The target is a STAS domain-containing protein from an unclassified Streptomyces.

Target sequence: MNVTVERHSASATLTPHGDIGFADLDQLRARVDQLPSDVTELVWDLHAVPFMDIAGLHLLGVSSPRLHVSVTNLPSQPLHLLRLAGELFPHMGWEQHLPDSSAPRAA

Starting binder sequence: MERFRRLEERFGSEEKRELYRKLIKIQRRVNRRRLRRKLEEGESIEEVERLLEENDDFLEEWLLEFAQQ

Predicted complex (target, then binder):
């Protein structure tokens, strides 16, 4: 799987291209581990990930003492998966990655 | 499939079991898509079958971990 890395200051944006599943986790974790130690924010840009399975959620919900993890540009299937998992496993913290689509911010 | 069906019983409410069924449905759809892509990329059917079995083993472990918390 192809992963684009863009860095701006202490923030790194990783953009995977293609579906995310269990077999992709080791590669994606390795890319995260390769981030310089002065990176403190990790953004998963998922606009190019049309399908994601439960294994992909593990990347988003894993606690890291050095990295604050966030997600952007969720396509419809990964968004639906994240909503379901957040509802089913509320203790995992996945709800924090949801956009405010059900509660508009401007309101 | 039988292994994931048994995990359903670990959820204490019908509402949670329904959410779990939706989650497994998504998982199946993604797995079918990934299998098709791997075969199109030239992976042997034996290799794809092995990857699917490994994926199911780890997924069951993760779902058991999530369901206990």
């Amino acid at each position: 799987m192809n992963v684009t890395v863009e860095r701006h200051s202490a923030s790194a944006t990783l953009t995977p291209h293609g579906d995310i599943g269990f077999a992709d986790l080791d590669q994606l974790r390795a890319r995260v581990d390769q981030l310089p130690s002065d990176v403190t924010e990790l953004v998963w840009d998922l606009h190019a990930v049309p399908f994601m399975d439960i294994a992909g959620l593990h990347l988003l919900g894993v606690s890291s003492p050095r990295l604050h993890v966030s997600v952007t540009n969720l396509p419809s299937q990964p968004l639906h998966l994240l909503r379901l998992a957040g509802e089913l496993f509320p203790h995992m913290g996945w709800e924090q990655h949801l956009p405010d689509s059900s509660a508009p911010r401007a309101a | 499939m039988e292994r994931f069906r048994r995990l359903e019983e670990r959820f204490g409410s019908e509402e949670k079991r329904e959410l779990y069924r939706k989650l497994i449905k998504i998982q199946r759809r993604v797995n079918r898509r990934r299998l098709r892509r791997k075969l199109e990329e030239g992976e042997s059917i034996e290799e794809v079958e092995r990857l699917l079995e490994e994926n199911d083993d780890f997924l069951e472990e993760w779902l058991l971990e999530f369901a206990q918390q």

All structures and outcomes described here were predicted by a model, and none was measured in an experiment.

The N55Y mutant was a poorer predicted binder than the starting sequence. In the binder's third helix, Asn55 lay against the target's Phe22, and tyrosine found no additional partner. Elsewhere, binder Trp62 reached target Ile54, but contacts with the target's Leu88, Leu81 and Asp19 fell away, suggesting that the larger ring disturbed the overall fit.

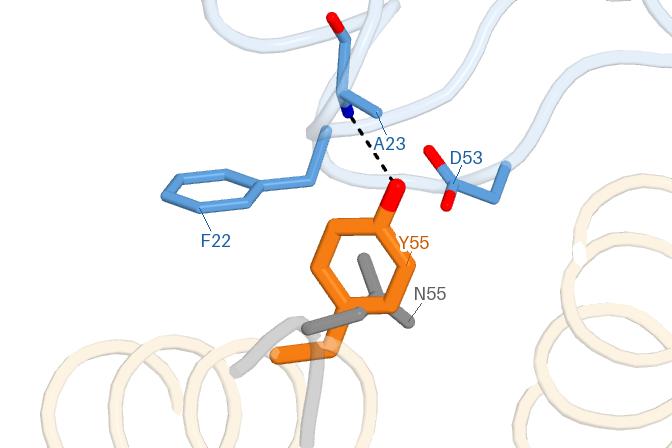
N55Y beside target Phe22, Ala23 and Asp53, with the old side chain in gray, the new one in orange and target residues in blue. Only one of the repeated predictions is pictured each time, with dashes for its possible hydrogen bonds; the description keeps to bonds found in a majority of the models.

V30L, in the second helix, gave a predicted loss. The binder's Val30 had nestled against target Phe51, Met52 and Asp53, while the leucine mutant could not be placed with confidence. Leucine branches farther from the backbone and may have fitted this loop less well.

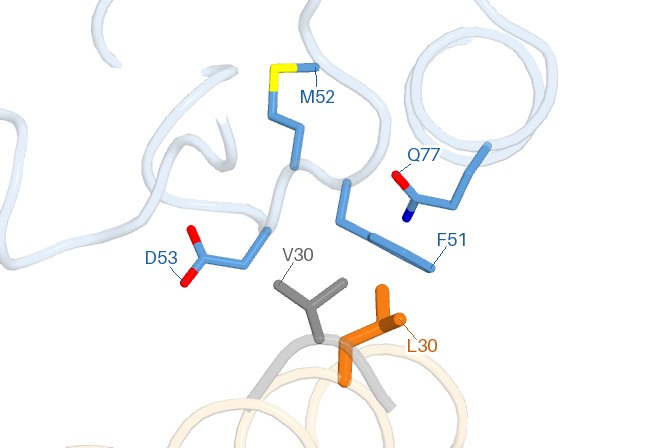
V30L with target Phe51, Met52, Asp53 and Gln77.

L23A was predicted to destabilize the complex severely. Leu23, on the binder's second helix, had touched the target's Ile54 and Leu81, and no reliable binding pose emerged with alanine. A lone methyl group probably left too much of this hydrophobic surface uncovered.

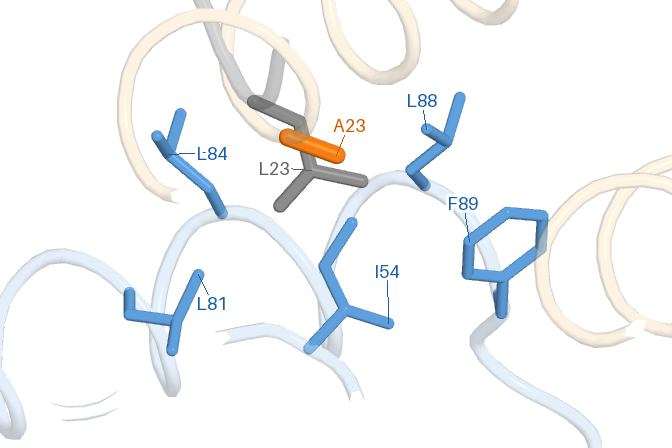
L23A, laid onto the parent's pose, with target Ile54, Leu81, Leu84, Leu88 and Phe89.

Combining L19M+V30A produced a large predicted loss. In the parent sequence, binder Leu19 rested on target Glu87 and Leu88, and Val30 on the loop around target Met52. The mutant's position on the target was uncertain. A more flexible side chain at one site and a smaller one at the other could each have loosened the fit, but their effects could not be separated.

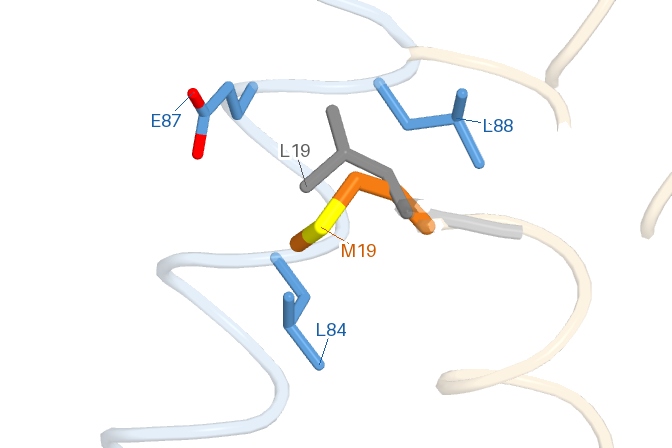
L19M, laid onto the parent's pose, with target Leu84, Glu87 and Leu88.

F66W brought a large predicted gain and became the parent sequence. Near the end of the binder's third helix, Phe66 had met the target's Phe89, Met92 and Trp94. Tryptophan kept these partners and extended to target Ile54, Leu57 and His58, so its broader ring apparently filled a largely hydrophobic pocket more completely. Binder Leu63 also picked up target Ile54, although Leu23 lost touch with target Leu81.

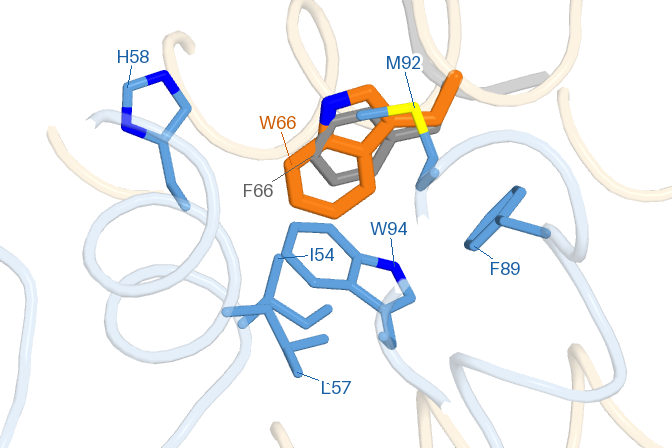
F66W among target Ile54, Leu57, His58, Phe89, Met92 and Trp94.

Q27Y made a far poorer predicted binder than the F66W parent. From the second helix, binder Gln27 had hydrogen-bonded to target Asp53 and the backbone of Ile54, while also lying against both residues. With tyrosine, the model found no convincing arrangement. An amide can donate and accept hydrogen bonds within a small space, which a bulky phenol probably could not reproduce.

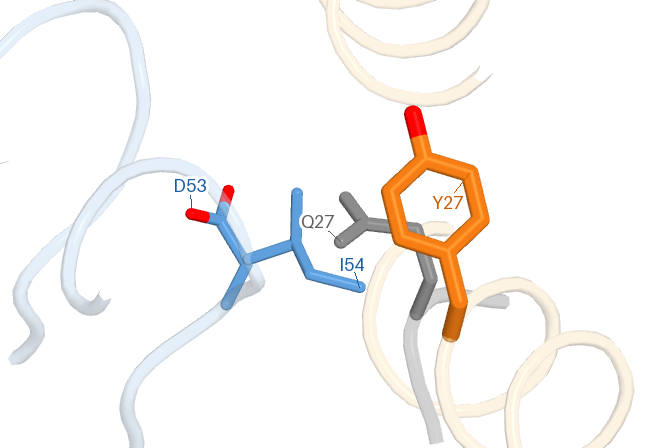
Q27Y next to target Asp53 and Ile54.

With L63Y, the predicted loss was large. This third-helix residue contacted target Ile54 and Phe89 as either leucine or tyrosine, and binder Arg34 even added a contact with target Gly21. The contacts did not explain the result, though a rigid ring with a polar tip may have sat badly between those nonpolar side chains.

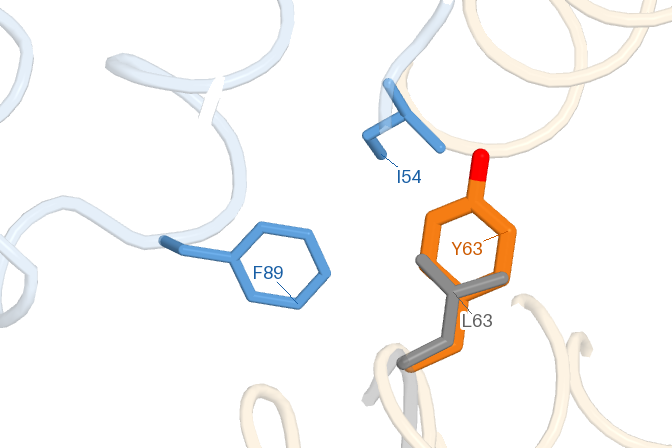
L63Y with target Ile54 and Phe89.

R29Q left predicted binding essentially unchanged and was not kept. Neither arginine nor glutamine at this second-helix position held a persistent contact with the target, so the positive charge seemed dispensable.

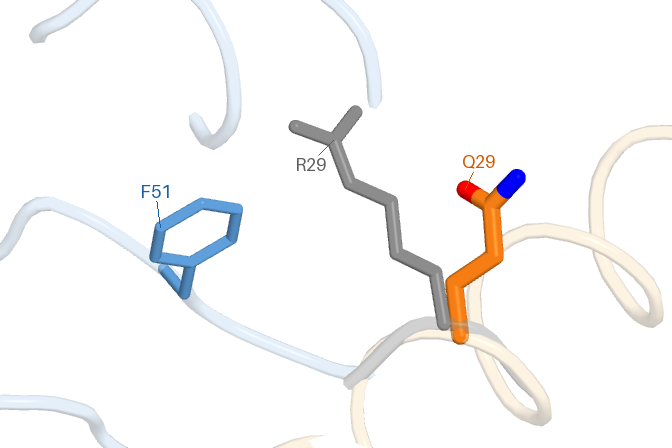
R29Q near target Phe51.

Q27K+R37K was predicted to destabilize the complex. Binder Lys27 still touched target Ile54 but lacked glutamine's hydrogen bonds to Asp53 and the Ile54 backbone. Farther along the helix, Lys37 formed a salt bridge with target Asp19, which Arg37 had only grazed. Binder Asn55 gained a hydrogen bond to target Asp53, while Leu63 let go of target Ile54. The missing glutamine bonds were a plausible cause, but neither mutation was tested alone.

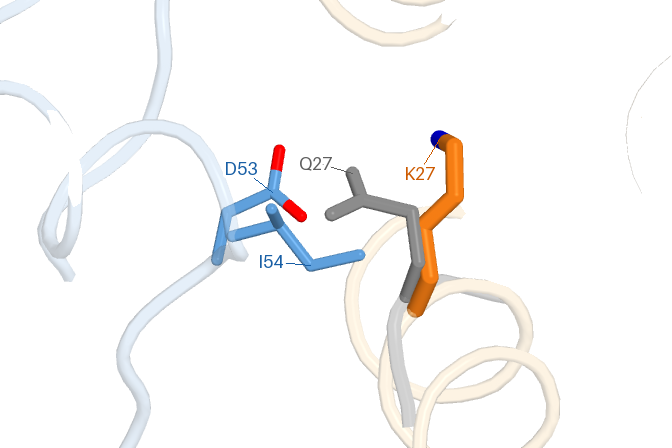
Q27K next to target Asp53 and Ile54.

For R29Y, the prediction was about level with the parent sequence, which stayed in place. Tyrosine settled against target Phe51, where arginine had no lasting partner. Binder Arg34 and Trp62 also gained contacts, with target Asp19 and Ile54 respectively. Aromatic rings often pair favorably, but this pairing apparently added little.

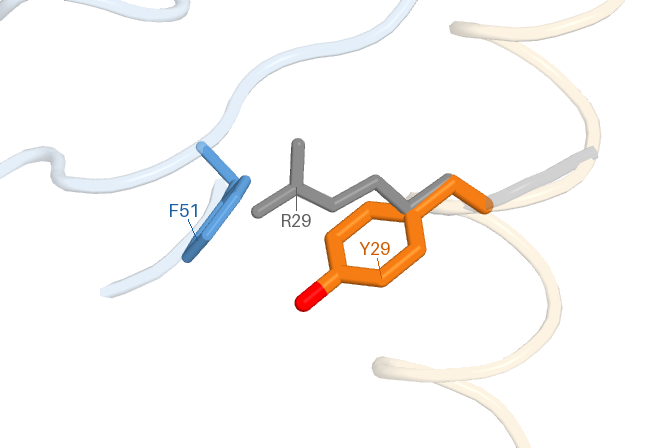
R29Y near target Phe51.

L19F was a much poorer predicted binder. Leucine had lain against target Glu87 and Leu88, whereas phenylalanine met Phe89 and the binder shifted on the target. Binder Phe11 lost its hold on target Leu88 and Phe89, and Lys16 also parted from Leu88. The ring seemed unable to fit in leucine's place without displacing its neighbors.

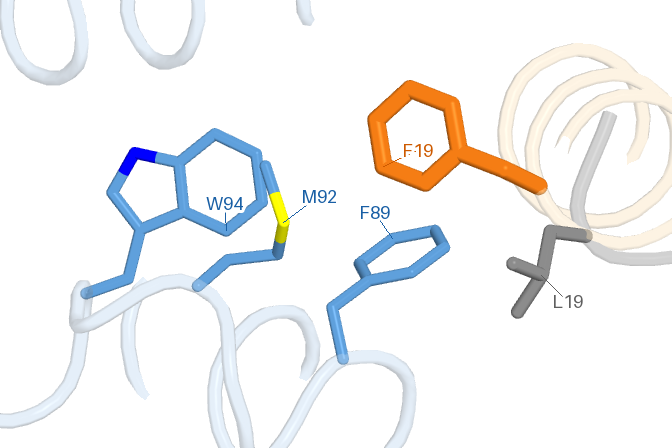
L19F, with the old binder laid onto the new pose, near target Phe89, Met92 and Trp94.

V30I made no appreciable predicted difference, and valine was retained. In this parent, binder Val30 touched target Phe51 and Asp53, and isoleucine exchanged Phe51 for Met52. Given the earlier loss with leucine, the site may prefer side chains that branch close to the backbone, as valine and isoleucine both do.

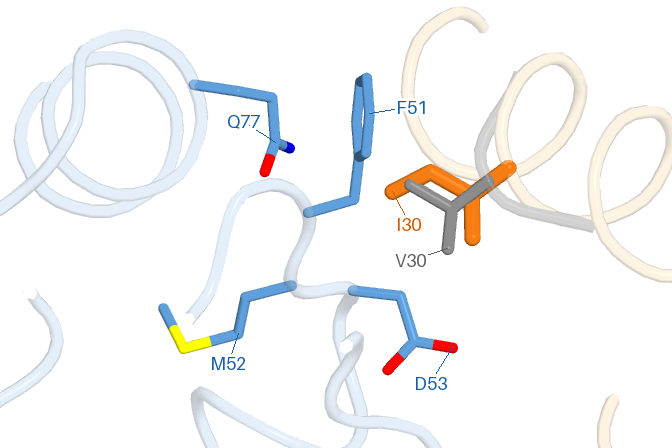
V30I with target Phe51, Met52, Asp53 and Gln77.

A predicted loss followed L59W. Leu59, on the binder's third helix, had covered target Ile54 and Ala55, but tryptophan kept only Ile54. Although binder Trp62 also reached that isoleucine, the wide new ring probably matched the start of this target helix less closely than leucine had.

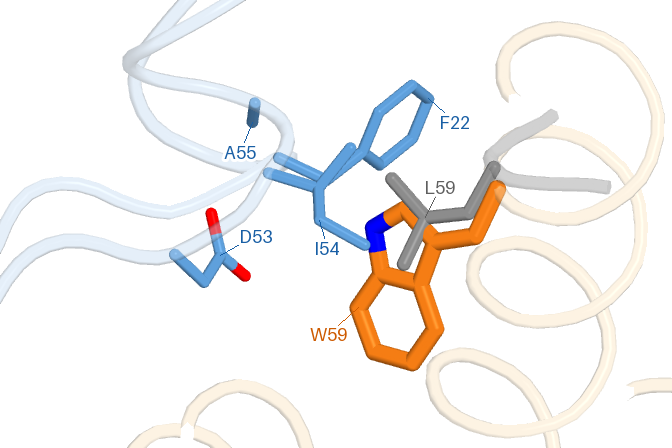
L59W with target Phe22, Asp53, Ile54 and Ala55.

F58H was predicted to stabilize the complex and joined F66W in the parent sequence. At this third-helix position, both phenylalanine and histidine leaned on the target's Phe22, so the contacts offered no clear explanation. A smaller, more polar ring may have preserved the aromatic contact while tolerating nearby water better.

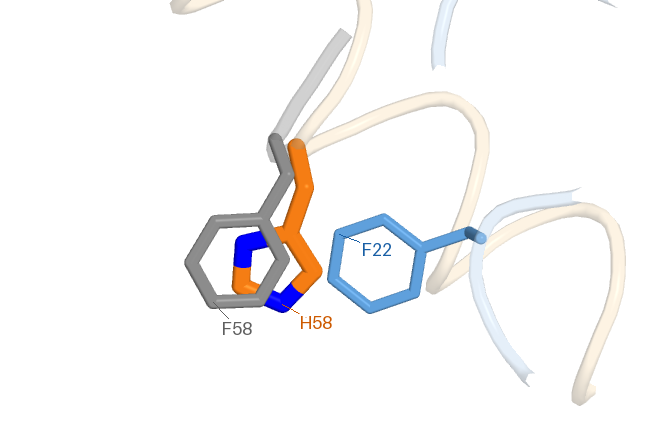
F58H beside target Phe22.

Against that updated parent, I26L registered a predicted loss. Isoleucine and leucine each touched target Leu81 from the binder's second helix. With the same partner and the same size, a difference in shape was a possible cause, but the contacts did not resolve it.

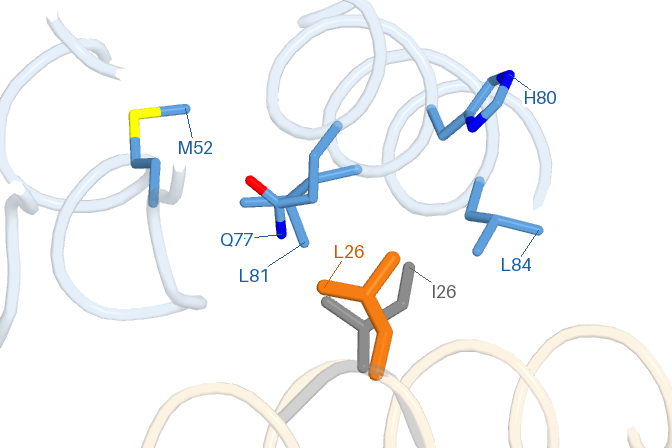
I26L with target Met52, Gln77, His80, Leu81 and Leu84.

Y20M was predicted to destabilize the complex substantially. Like tyrosine, methionine contacted target Leu88, but the surrounding interface rearranged. Binder Leu19 lost target Leu88, Ile26 lost target Leu81 and Leu59 lost target Ala55. New contacts with the target's Ala85, Asp19 and Ile54 evidently did not compensate. The flat tyrosine ring may have braced this part of the second helix in a way that a flexible chain could not.

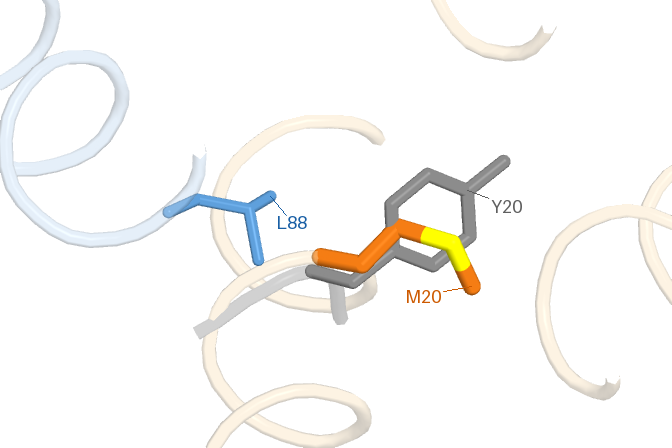
Y20M beside target Leu88.

L23M+R29Q was a better predicted binder and became the parent sequence. Binder Leu23 had been touching only target Ile54, whereas methionine also reached Leu81, Leu84, Ala85, Leu88 and Phe89. Binder residue 29 lay against target Phe51 both before and after. The gain came despite binder Lys16 losing target Leu88, and Arg33 and Arg37 losing interactions with target Asp19. Since R29Q alone had been neutral in an earlier parent, the likelier source was methionine, whose long, unbranched chain could follow the hydrophobic surface between the target's helices.

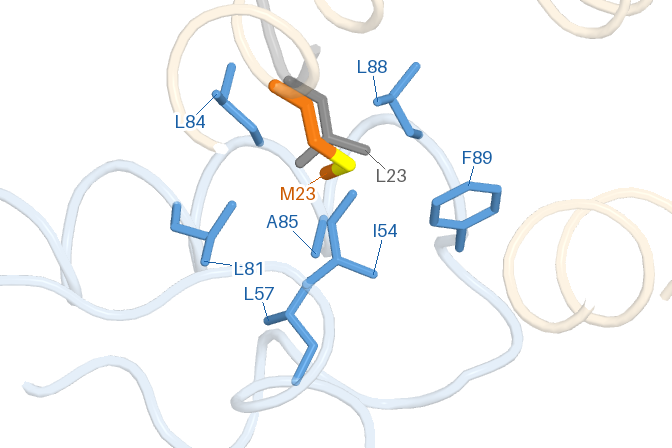
L23M among target Ile54, Leu57, Leu81, Leu84, Ala85, Leu88 and Phe89.

The best design overall carried L23M+R29Q+F58H+F66W. It was a far better predicted binder than the starting sequence, and its interface was modelled with confidence.

Final binder sequence: MERFRRLEERFGSEEKRELYRKMIKIQRQVNRRRLRRKLEEGESIEEVERLLEENDDHLEEWLLEWAQQ

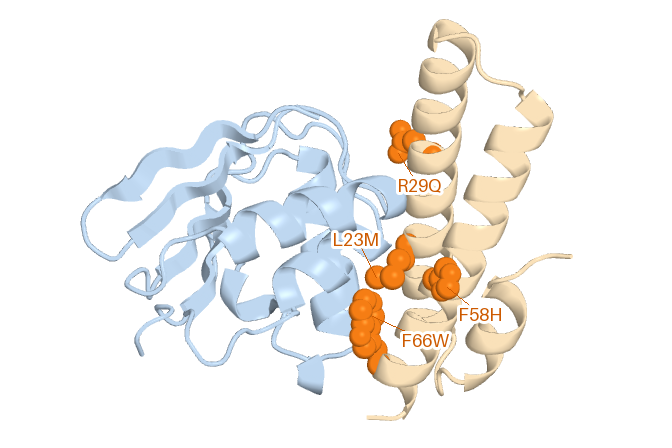
The whole final complex, with the target in pale blue, the binder in pale orange and the side chains that differ from the start as orange spheres.

Taken together, the predictions favored well-fitted hydrophobic side chains around the target's Ile54, Leu88 and Phe89. Binder position 66 did best with tryptophan, which spanned the pocket from target Ile54 to Trp94, and position 23 appeared to suit a long, flexible methionine. Around these, the predictions preferred leucine at binder positions 19, 59 and 63, tyrosine at 20, isoleucine at 26, and valine or isoleucine at 30.

Among polar residues, they favored binder Gln27 for its hydrogen bonds to target Asp53 and the Ile54 backbone, and histidine at binder position 58 against target Phe22. Binder Arg33 and Arg34 formed modelled salt bridges with target Asp19 and Asp24, though neither was mutated, and position 29 tolerated varied chemistry. The changes to avoid, by these predictions, were shrinking position 23 to alanine, putting leucine at 26 or 30, swapping Tyr20 for methionine, and introducing large aromatic rings at 19, 27, 55, 59 or 63.